# Shaping a nanobody against a RimI-like enzyme

The target is a ribosomal protein S18 acetylase RimI-like enzyme from Alphaproteobacteria, possibly a single domain of it: MPEAITTRRLTRETAGLLENIADEVFDDEISVQRLKAYLESPGHLMILAVCGKQVIGQIAAYVHRHPDQASDVYIDNLGVAPPFQRRGVARRLVDEVLAWGKTLGCDQAWVVTDPENHAARALYEGRGAAAEPIVMFSYKL

The starting binder is a nanobody, numbered sequentially along its chain: QVQLVESGGALVQPGGSLRLSCAASGFISDFYVMRWYRQAPGKEREWVAGMYSGSTYSSYEDSVKGRFTISRDDARNTVYLQMNSLKPEDTAVYYCNVQDDGNYWGQGTQVTVSS

Predicted complex (target, then binder):
Amino acid sequence: MPEAITTRRLTRETAGLLENIADEVFDDEISVQRLKAYLESPGHLMILAVCGKQVIGQIAAYVHRHPDQASDVYIDNLGVAPPFQRRGVARRLVDEVLAWGKTLGCDQAWVVTDPENHAARALYEGRGAAAEPIVMFSYKL
Amino acid sequence: QVQLVESGGALVQPGGSLRLSCAASGFISDFYVMRWYRQAPGKEREWVAGMYSGSTYSSYEDSVKGRFTISRDDARNTVYLQMNSLKPEDTAVYYCNVQDDGNYWGQGTQVTVSS
Repeated sequence: MPEAITTRRLTRETAGLLENIADEVFDDEISVQRLKAYLESPGHLMILAVCGKQVIGQIAAYVHRHPDQASDVYIDNLGVAPPFQRRGVARRLVDEVLAWGKTLGCDQAWVVTDPENHAARALYEGRGAAAEPIVMFSYKL
Repeated sequence: QVQLVESGGALVQPGGSLRLSCAASGFISDFYVMRWYRQAPGKEREWVAGMYSGSTYSSYEDSVKGRFTISRDDARNTVYLQMNSLKPEDTAVYYCNVQDDGNYWGQGTQVTVSS
């Protein structure tokens, strides 16, 4: 019988779940030092998708506060381990972030992805997002 | 600098129990992960269990799940591994690992499960 997939908010209390992460959920290994800084920063949310006490998916988001505009939520990263893809995990994670944004009084959530990333585009459009063309500039620091 | 000293390794019969201890000295920040690893002869070191400070969750390698429990005693600055229902496959040198912004290892303690 397959184990149920549940979600947990990442906190100091749930951080121990990060000792058992499926491949490809995060881009790199978790750094204890970076994790501490992340958990100490206000306005971040990470939701973990868990199956059998293994982290098999995650979504990371944070709130943008503005002095002259309503707050918004930025979806920073989303990953689901390949064996668990196409099973509604990513949709559940996105929905939880959208709910979090609503509880904070945000008036929108946004995410960027590569135009060629058809899976991500289908996911976000399937959850009601409107696509907008933009130009992203980056600086090397 | 942090120093870790494991103790509690012994020869034990299959089905028996042992509790390993890992005493830490030196400064560790208030946010760290504690882990146990083991290494059987001729094999690579493998992760056994892990737990973050302040977390109510602990994680275990599949073959020890339900039999081993990682815990800590903050007052004694000590990490434990309670090992129950021991099997010959659990025979290994067990290492304590603590990581904050540094990464610290003990020298290991031998556990032998044999009849």

The site includes the target's helical stretches at Thr14–Glu19 and Val32–Leu39, along with Arg8 on a strand and Arg12 and Glu13 in a loop. It mixes nonpolar surface with charged side chains and exposed backbone, and the nanobody meets it mainly through its CDR1 and CDR2 loops.

None of these binders has been made or assayed, so all structures and binding effects are predictions. Each mutant is built from, and compared with, the best design so far, called the parent.

## 1. Positions 35, 52 and 100

Does changing the binder's Arg35 to Leu, Tyr52 to Pro and Asp100 to Ser improve, impair or maintain binding?

Prediction: It likely impairs binding severely.

In the parent, Arg35 forms a salt bridge with the target's Glu19, Tyr52 lies against Ala15, Gly16, Glu19 and Leu35, and Asp100 only grazes Val32 and Gln33. The mutant cannot be placed reliably on the target. Losing both a charge pair and an aromatic ring is a plausible cause, though the substitutions cannot be separated.

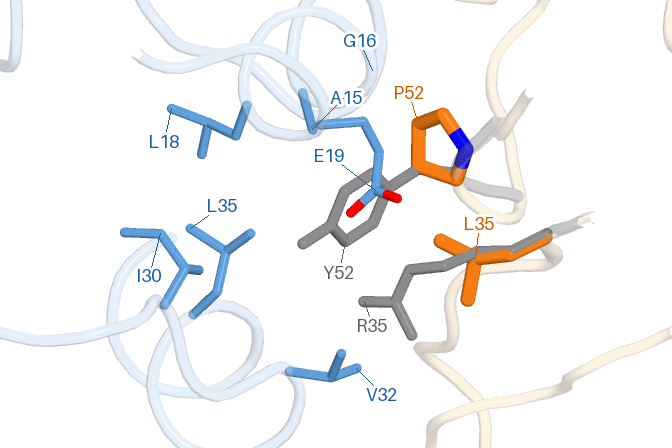
Tyr52 to Pro and Arg35 to Leu, overlaid on the parent's pose near target Ala15, Glu19 and Leu35, with old side chains gray, new ones orange and target residues blue. Dashes in these pictures mark polar contacts in a single prediction; the text follows the consensus of the predictions, so the two can differ.

## 2. Position 100

Does Asp100 to Ser alone, in CDR3, leave the nanobody binding better or worse than the parent?

Prediction: Neither; modelled binding looks about equal.

Serine brushes the target's Val32 and Gln33 just as aspartate does, so the charge seems dispensable. This points to the other substitutions as the trouble in mutant 1.

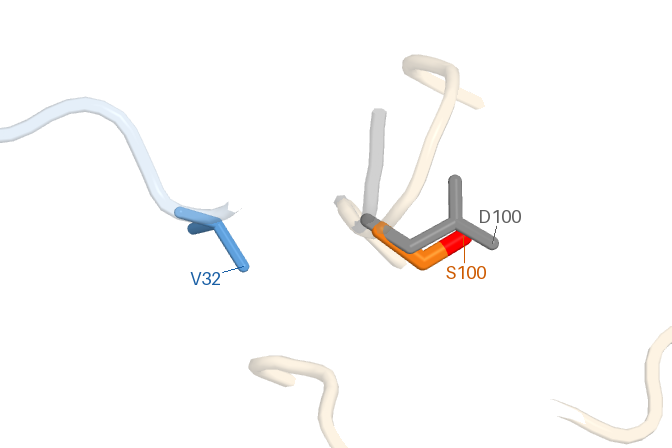
Asp100 to Ser beside target Val32.

## 3. Position 100

Could Asp100 to Pro give the target a stronger partner?

Prediction: No, a weaker one is expected.

The light contact with the target's Val32 and Gln33 gives way to an uncertain binding pose. Since serine is tolerated, lost charge is an unlikely reason. Proline restricts the backbone and lacks an amide hydrogen, which may distort CDR3.

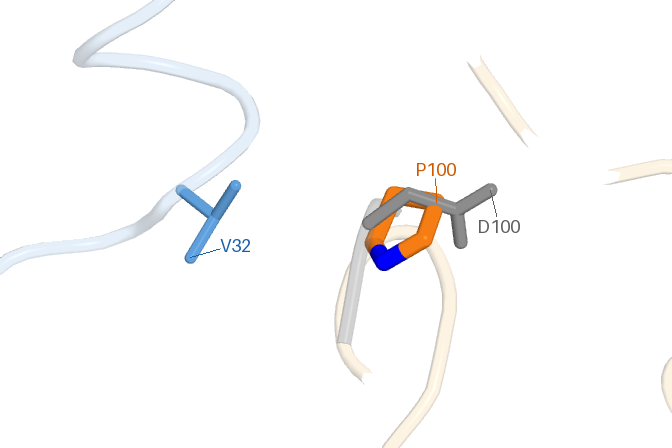
Asp100 to Pro beside target Val32.

## 4. Positions 31, 52 and 55

What is your estimate for Phe31 to Glu, Tyr52 to Gln and Ser55 to Leu together?

Prediction: They likely impair binding greatly.

The parent's Phe31 nestles among the target's Arg12, Val32, Leu35, Lys36 and Leu39, Tyr52 covers the surface around Ala15, and Ser55 hydrogen-bonds to the backbone of Glu13 and Gly16. No dependable complex emerges for the mutant. Polar groups replace rings on largely nonpolar surface while leucine removes a hydroxyl, and any of these could be responsible.

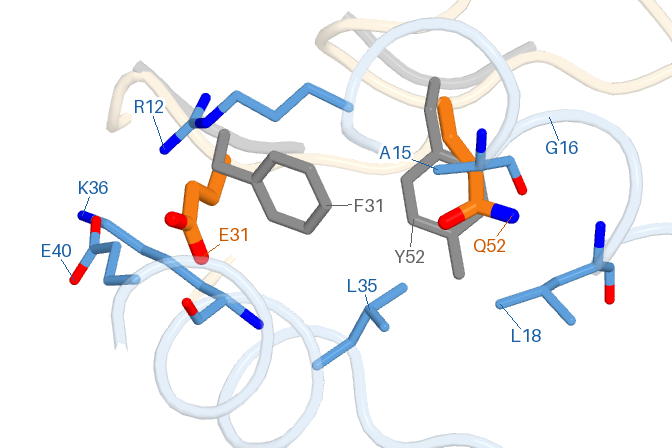
Tyr52 to Gln and Phe31 to Glu, overlaid on the parent's pose near target Arg12, Ala15, Leu35 and Lys36.

## 5. Position 30

Is binding better or worse with Asp30 to Trp, in CDR1?

Prediction: Much worse, as modelled.

Asp30 makes a salt bridge with the target's Lys36, although it also sits near the like-charged Glu40. With tryptophan, the nanobody finds no convincing position. The salt bridge may matter more than the repulsion, or the large ring may not fit.

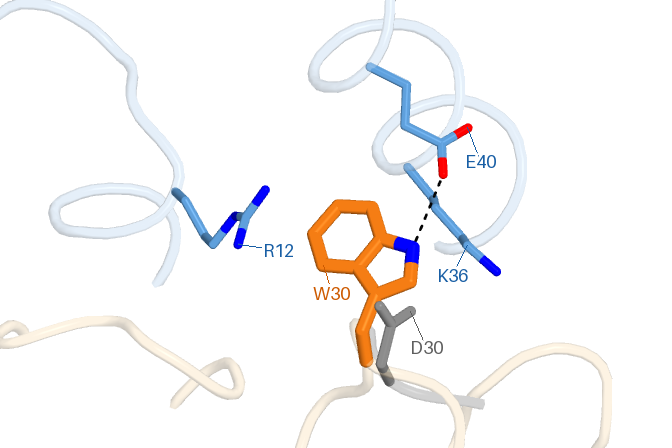
Asp30 to Trp near target Arg12, Lys36 and Glu40.

## 6. Position 50

Would Gly50 to Val, in CDR2, make a stronger partner?

Prediction: No, a far weaker one is expected.

Gly50 hardly reaches the target's Glu19, yet the valine mutant has no trustworthy pose. Lost contacts cannot explain this. Glycine may leave room that neighboring side chains need.

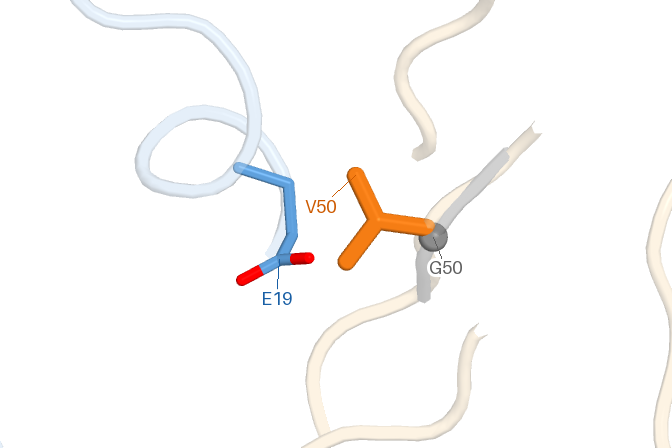
Gly50 to Val, overlaid on the parent's pose beside target Glu19.

## 7. Position 55

Will Ser55 to Asn improve, impair or maintain binding?

Prediction: It likely impairs binding sharply.

Serine's hydrogen bonds to the target backbone at Glu13 and Gly16 are replaced by no well-defined interface. Asparagine can also hydrogen-bond, but it is larger, which suggests that only a short side chain fits this close to the backbone.

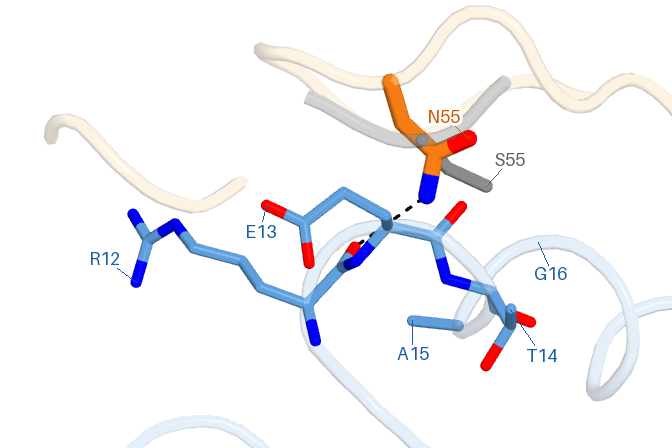
Ser55 to Asn beside the target stretch from Arg12 to Gly16.

## 8. Positions 52 and 58

Do Tyr52 to Trp and Ser58 to Thr leave binding better or worse?

Prediction: Better in the model, and this mutant becomes the parent.

Trp52 keeps tyrosine's contacts with the target's Ala15, Gly16, Glu19 and Leu35, extends to Val32, and hydrogen-bonds to Glu19. An indole suits this spot, offering a broad nonpolar face and an NH donor. Thr58 skims the target's Lys53, where serine had no lasting contact.

Elsewhere, the binder's Ser29 gains a hydrogen bond to Lys36, and its Val33 loosens from Glu19 and Val32. The contacts point toward tryptophan, but neither substitution is tried alone.

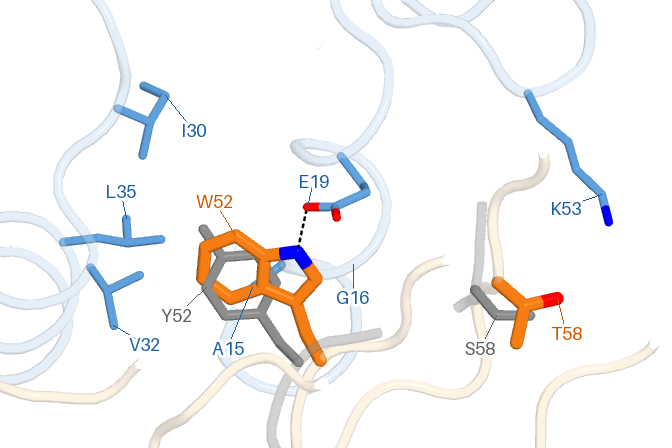
Tyr52 to Trp and Ser58 to Thr with target Ala15, Glu19, Val32, Leu35 and Lys53.

## 9. Positions 33 and 52

Can you tell whether Val33 to Ile with Trp52 to Phe gives a stronger partner?

Prediction: The computed partner is much weaker.

The parent's Val33 sits at the fringe of the target's Glu19 and Val32, while Trp52 engages both closely. The mutant's placement is unresolved. Phenylalanine is smaller and cannot donate the hydrogen bond to Glu19, and isoleucine may add crowding; their shares are unknown.

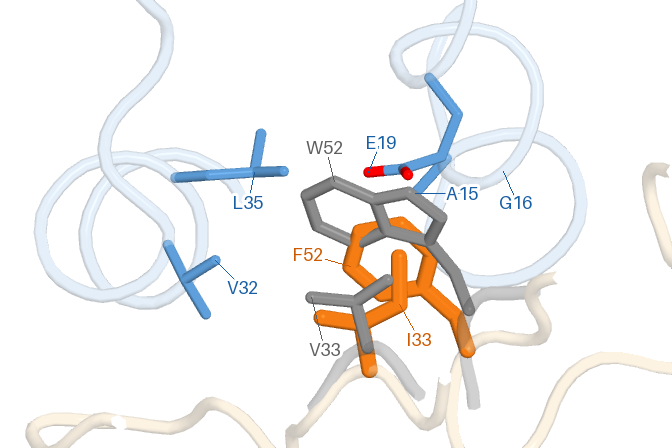
Trp52 to Phe and Val33 to Ile near target Ala15, Glu19, Val32 and Leu35.

## 10. Position 50

Does Gly50 to Asn improve, impair or maintain binding?

Prediction: It likely impairs binding heavily.

Asparagine presses against the target's Glu19, which glycine only approaches. However, the binder's Ser55 loses its hydrogen bond to Gly16, and its Lys65 comes near the target's like-charged Lys53. With both valine and asparagine faring badly, a side chain here probably pushes the interface out of alignment.

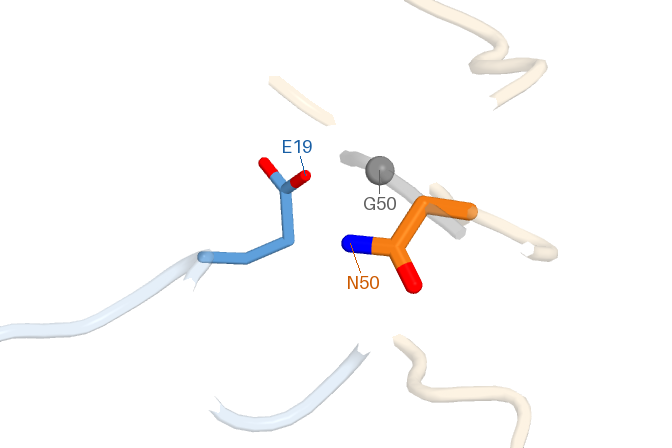
Gly50 to Asn beside target Glu19.

## 11. Positions 30 and 54

With Asp30 to Tyr and Gly54 to His, is binding better or worse?

Prediction: Worse, by the modelling.

In this parent, Asp30 makes its salt bridge with the target's Arg12. Tyrosine rests against that arginine but cannot pair with its charge. His54, like glycine, stays at the margin of Arg12 and Glu13, and the binder's Arg35 loses its packing against Glu19. The missing salt bridge would fit mutant 5, although histidine may contribute.

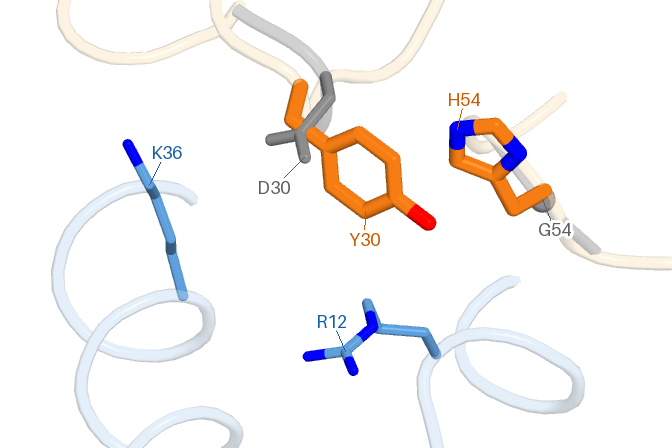
Asp30 to Tyr and Gly54 to His near target Arg12 and Lys36.

## 12. Position 59

Could Ser59 to Tyr, in CDR2, offer the target a stronger partner?

Prediction: Yes, a stronger partner is expected, and it becomes the parent.

Serine rests only against the target's Glu19. Tyrosine spans Glu19, Asn20 and Lys53 and hydrogen-bonds to the Lys53 backbone, while the binder's Thr58 gains a hydrogen bond to Lys53 through its own backbone. A long ring with a polar tip appears to anchor this edge, outweighing the hydrogen bonds that the binder's Ser29 and Ser55 lose.

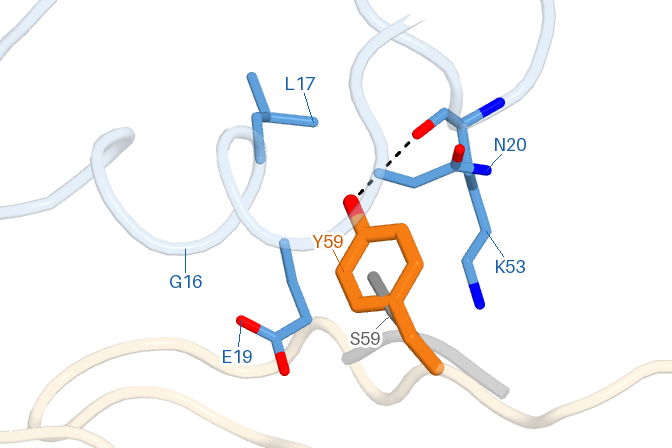
Ser59 to Tyr with target Glu19, Asn20 and Lys53.

## 13. Position 59

How would you estimate the effect of Tyr59 to Asn?

Prediction: It likely impairs binding.

Asparagine stays against the target's Glu19 and hydrogen-bonds to the Gly16 backbone, but gives up Asn20 and Lys53. The binder's Ser55 recovers its hydrogen bonds to Glu13 and Gly16, and Asp30 pairs with Lys36. These gains apparently cannot replace tyrosine's reach.

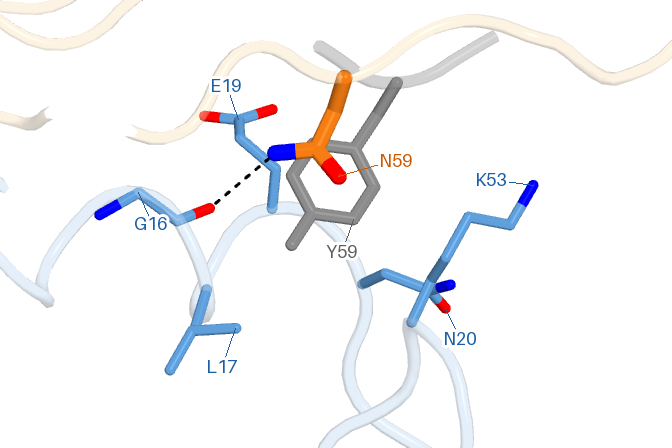
Tyr59 to Asn with target Gly16, Glu19, Asn20 and Lys53.

## 14. Positions 56, 57 and 100

Do Thr56 to Pro, Tyr57 to Trp and Asp100 to Ser leave binding better or worse?

Prediction: Better as computed, so all are carried into a new parent.

Tyr57 hydrogen-bonds to the target's Arg8 and leans on Leu17. Tryptophan trades that bond for broad contact with Arg8, Thr14, Gly16, Leu17 and Lys53. Pro56 lightly meets Glu13, where this parent's threonine has no stable contact, and may stiffen CDR2. Ser100 remains peripheral. Since that substitution is neutral in mutant 2, the gain probably comes from CDR2, though proline and tryptophan cannot be credited separately.

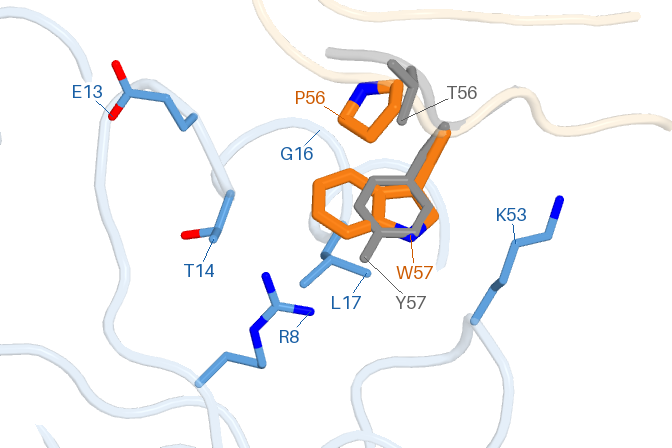
Tyr57 to Trp and Thr56 to Pro with target Arg8, Glu13, Thr14, Leu17 and Lys53.

## 15. Positions 30 and 59

Would Asp30 to Glu with Tyr59 to Leu make a stronger partner?

Prediction: No, a much weaker one is expected.

Glu30 preserves the salt bridge to the target's Arg12 and adds a hydrogen bond to it from its own backbone. Leu59 retains Glu19 and Asn20 but loses Lys53. The binder's Thr58 also lets go of Lys53, and Trp57 of Gly16. As in mutant 13, losing tyrosine is a likely cause, though glutamate is not cleared.

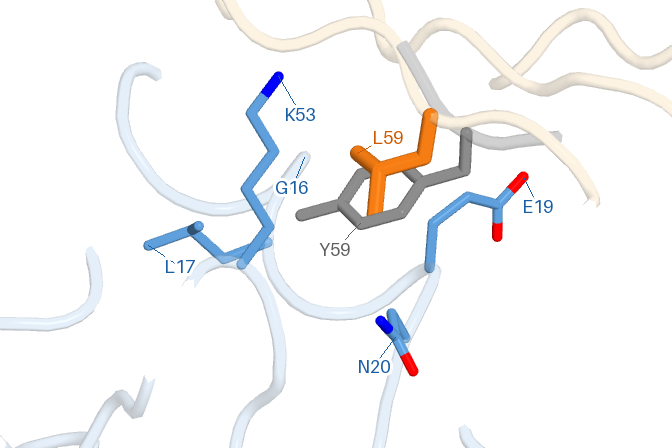
Tyr59 to Leu with target Gly16, Glu19, Asn20 and Lys53.

## What this target wants

The best design is mutant 14: QVQLVESGGALVQPGGSLRLSCAASGFISDFYVMRWYRQAPGKEREWVAGMWSGSPWTYYEDSVKGRFTISRDDARNTVYLQMNSLKPEDTAVYYCNVQSDGNYWGQGTQVTVSS

It carries Tyr52 to Trp, Thr56 to Pro, Tyr57 to Trp, Ser58 to Thr, Ser59 to Tyr and Asp100 to Ser. Its interface is modelled with confidence, and it is predicted to bind far better than the starting nanobody.

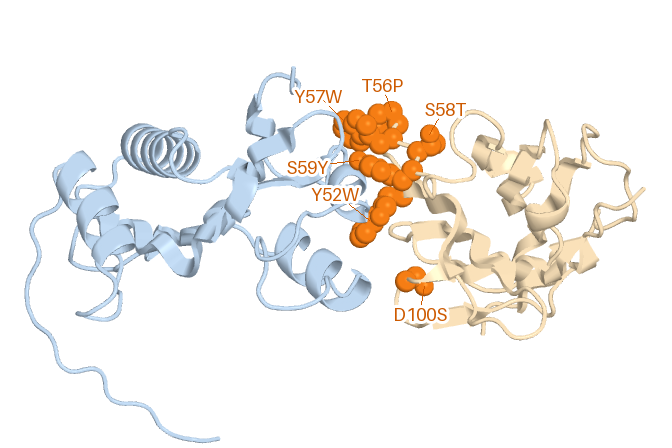
The final complex, with the target pale blue, the binder pale orange and side chains that differ from the start as orange spheres.

The predictions favor large aromatics in CDR2: Trp52 across the target's Ala15, Val32 and Leu35, Trp57 over Arg8 and Leu17, and Tyr59 reaching Asn20 and Lys53. In CDR1, Phe31 covers the patch around the target's Leu35 and Leu39.

They also favor precise polar partners. The target's Glu19 takes a salt bridge from the binder's Arg35 and hydrogen bonds from Trp52 and framework Trp47. The binder's Asp30 pairs with Arg12, Thr58 bonds to Lys53, and the small Ser55 again meets the backbone of Glu13 and Gly16.

The predictions argue against a side chain at binder position 50, larger residues at 55, aromatics at 30, nonaromatic residues at 52 or 59, and proline at 100, with the caution that some of these appear only in combined substitutions.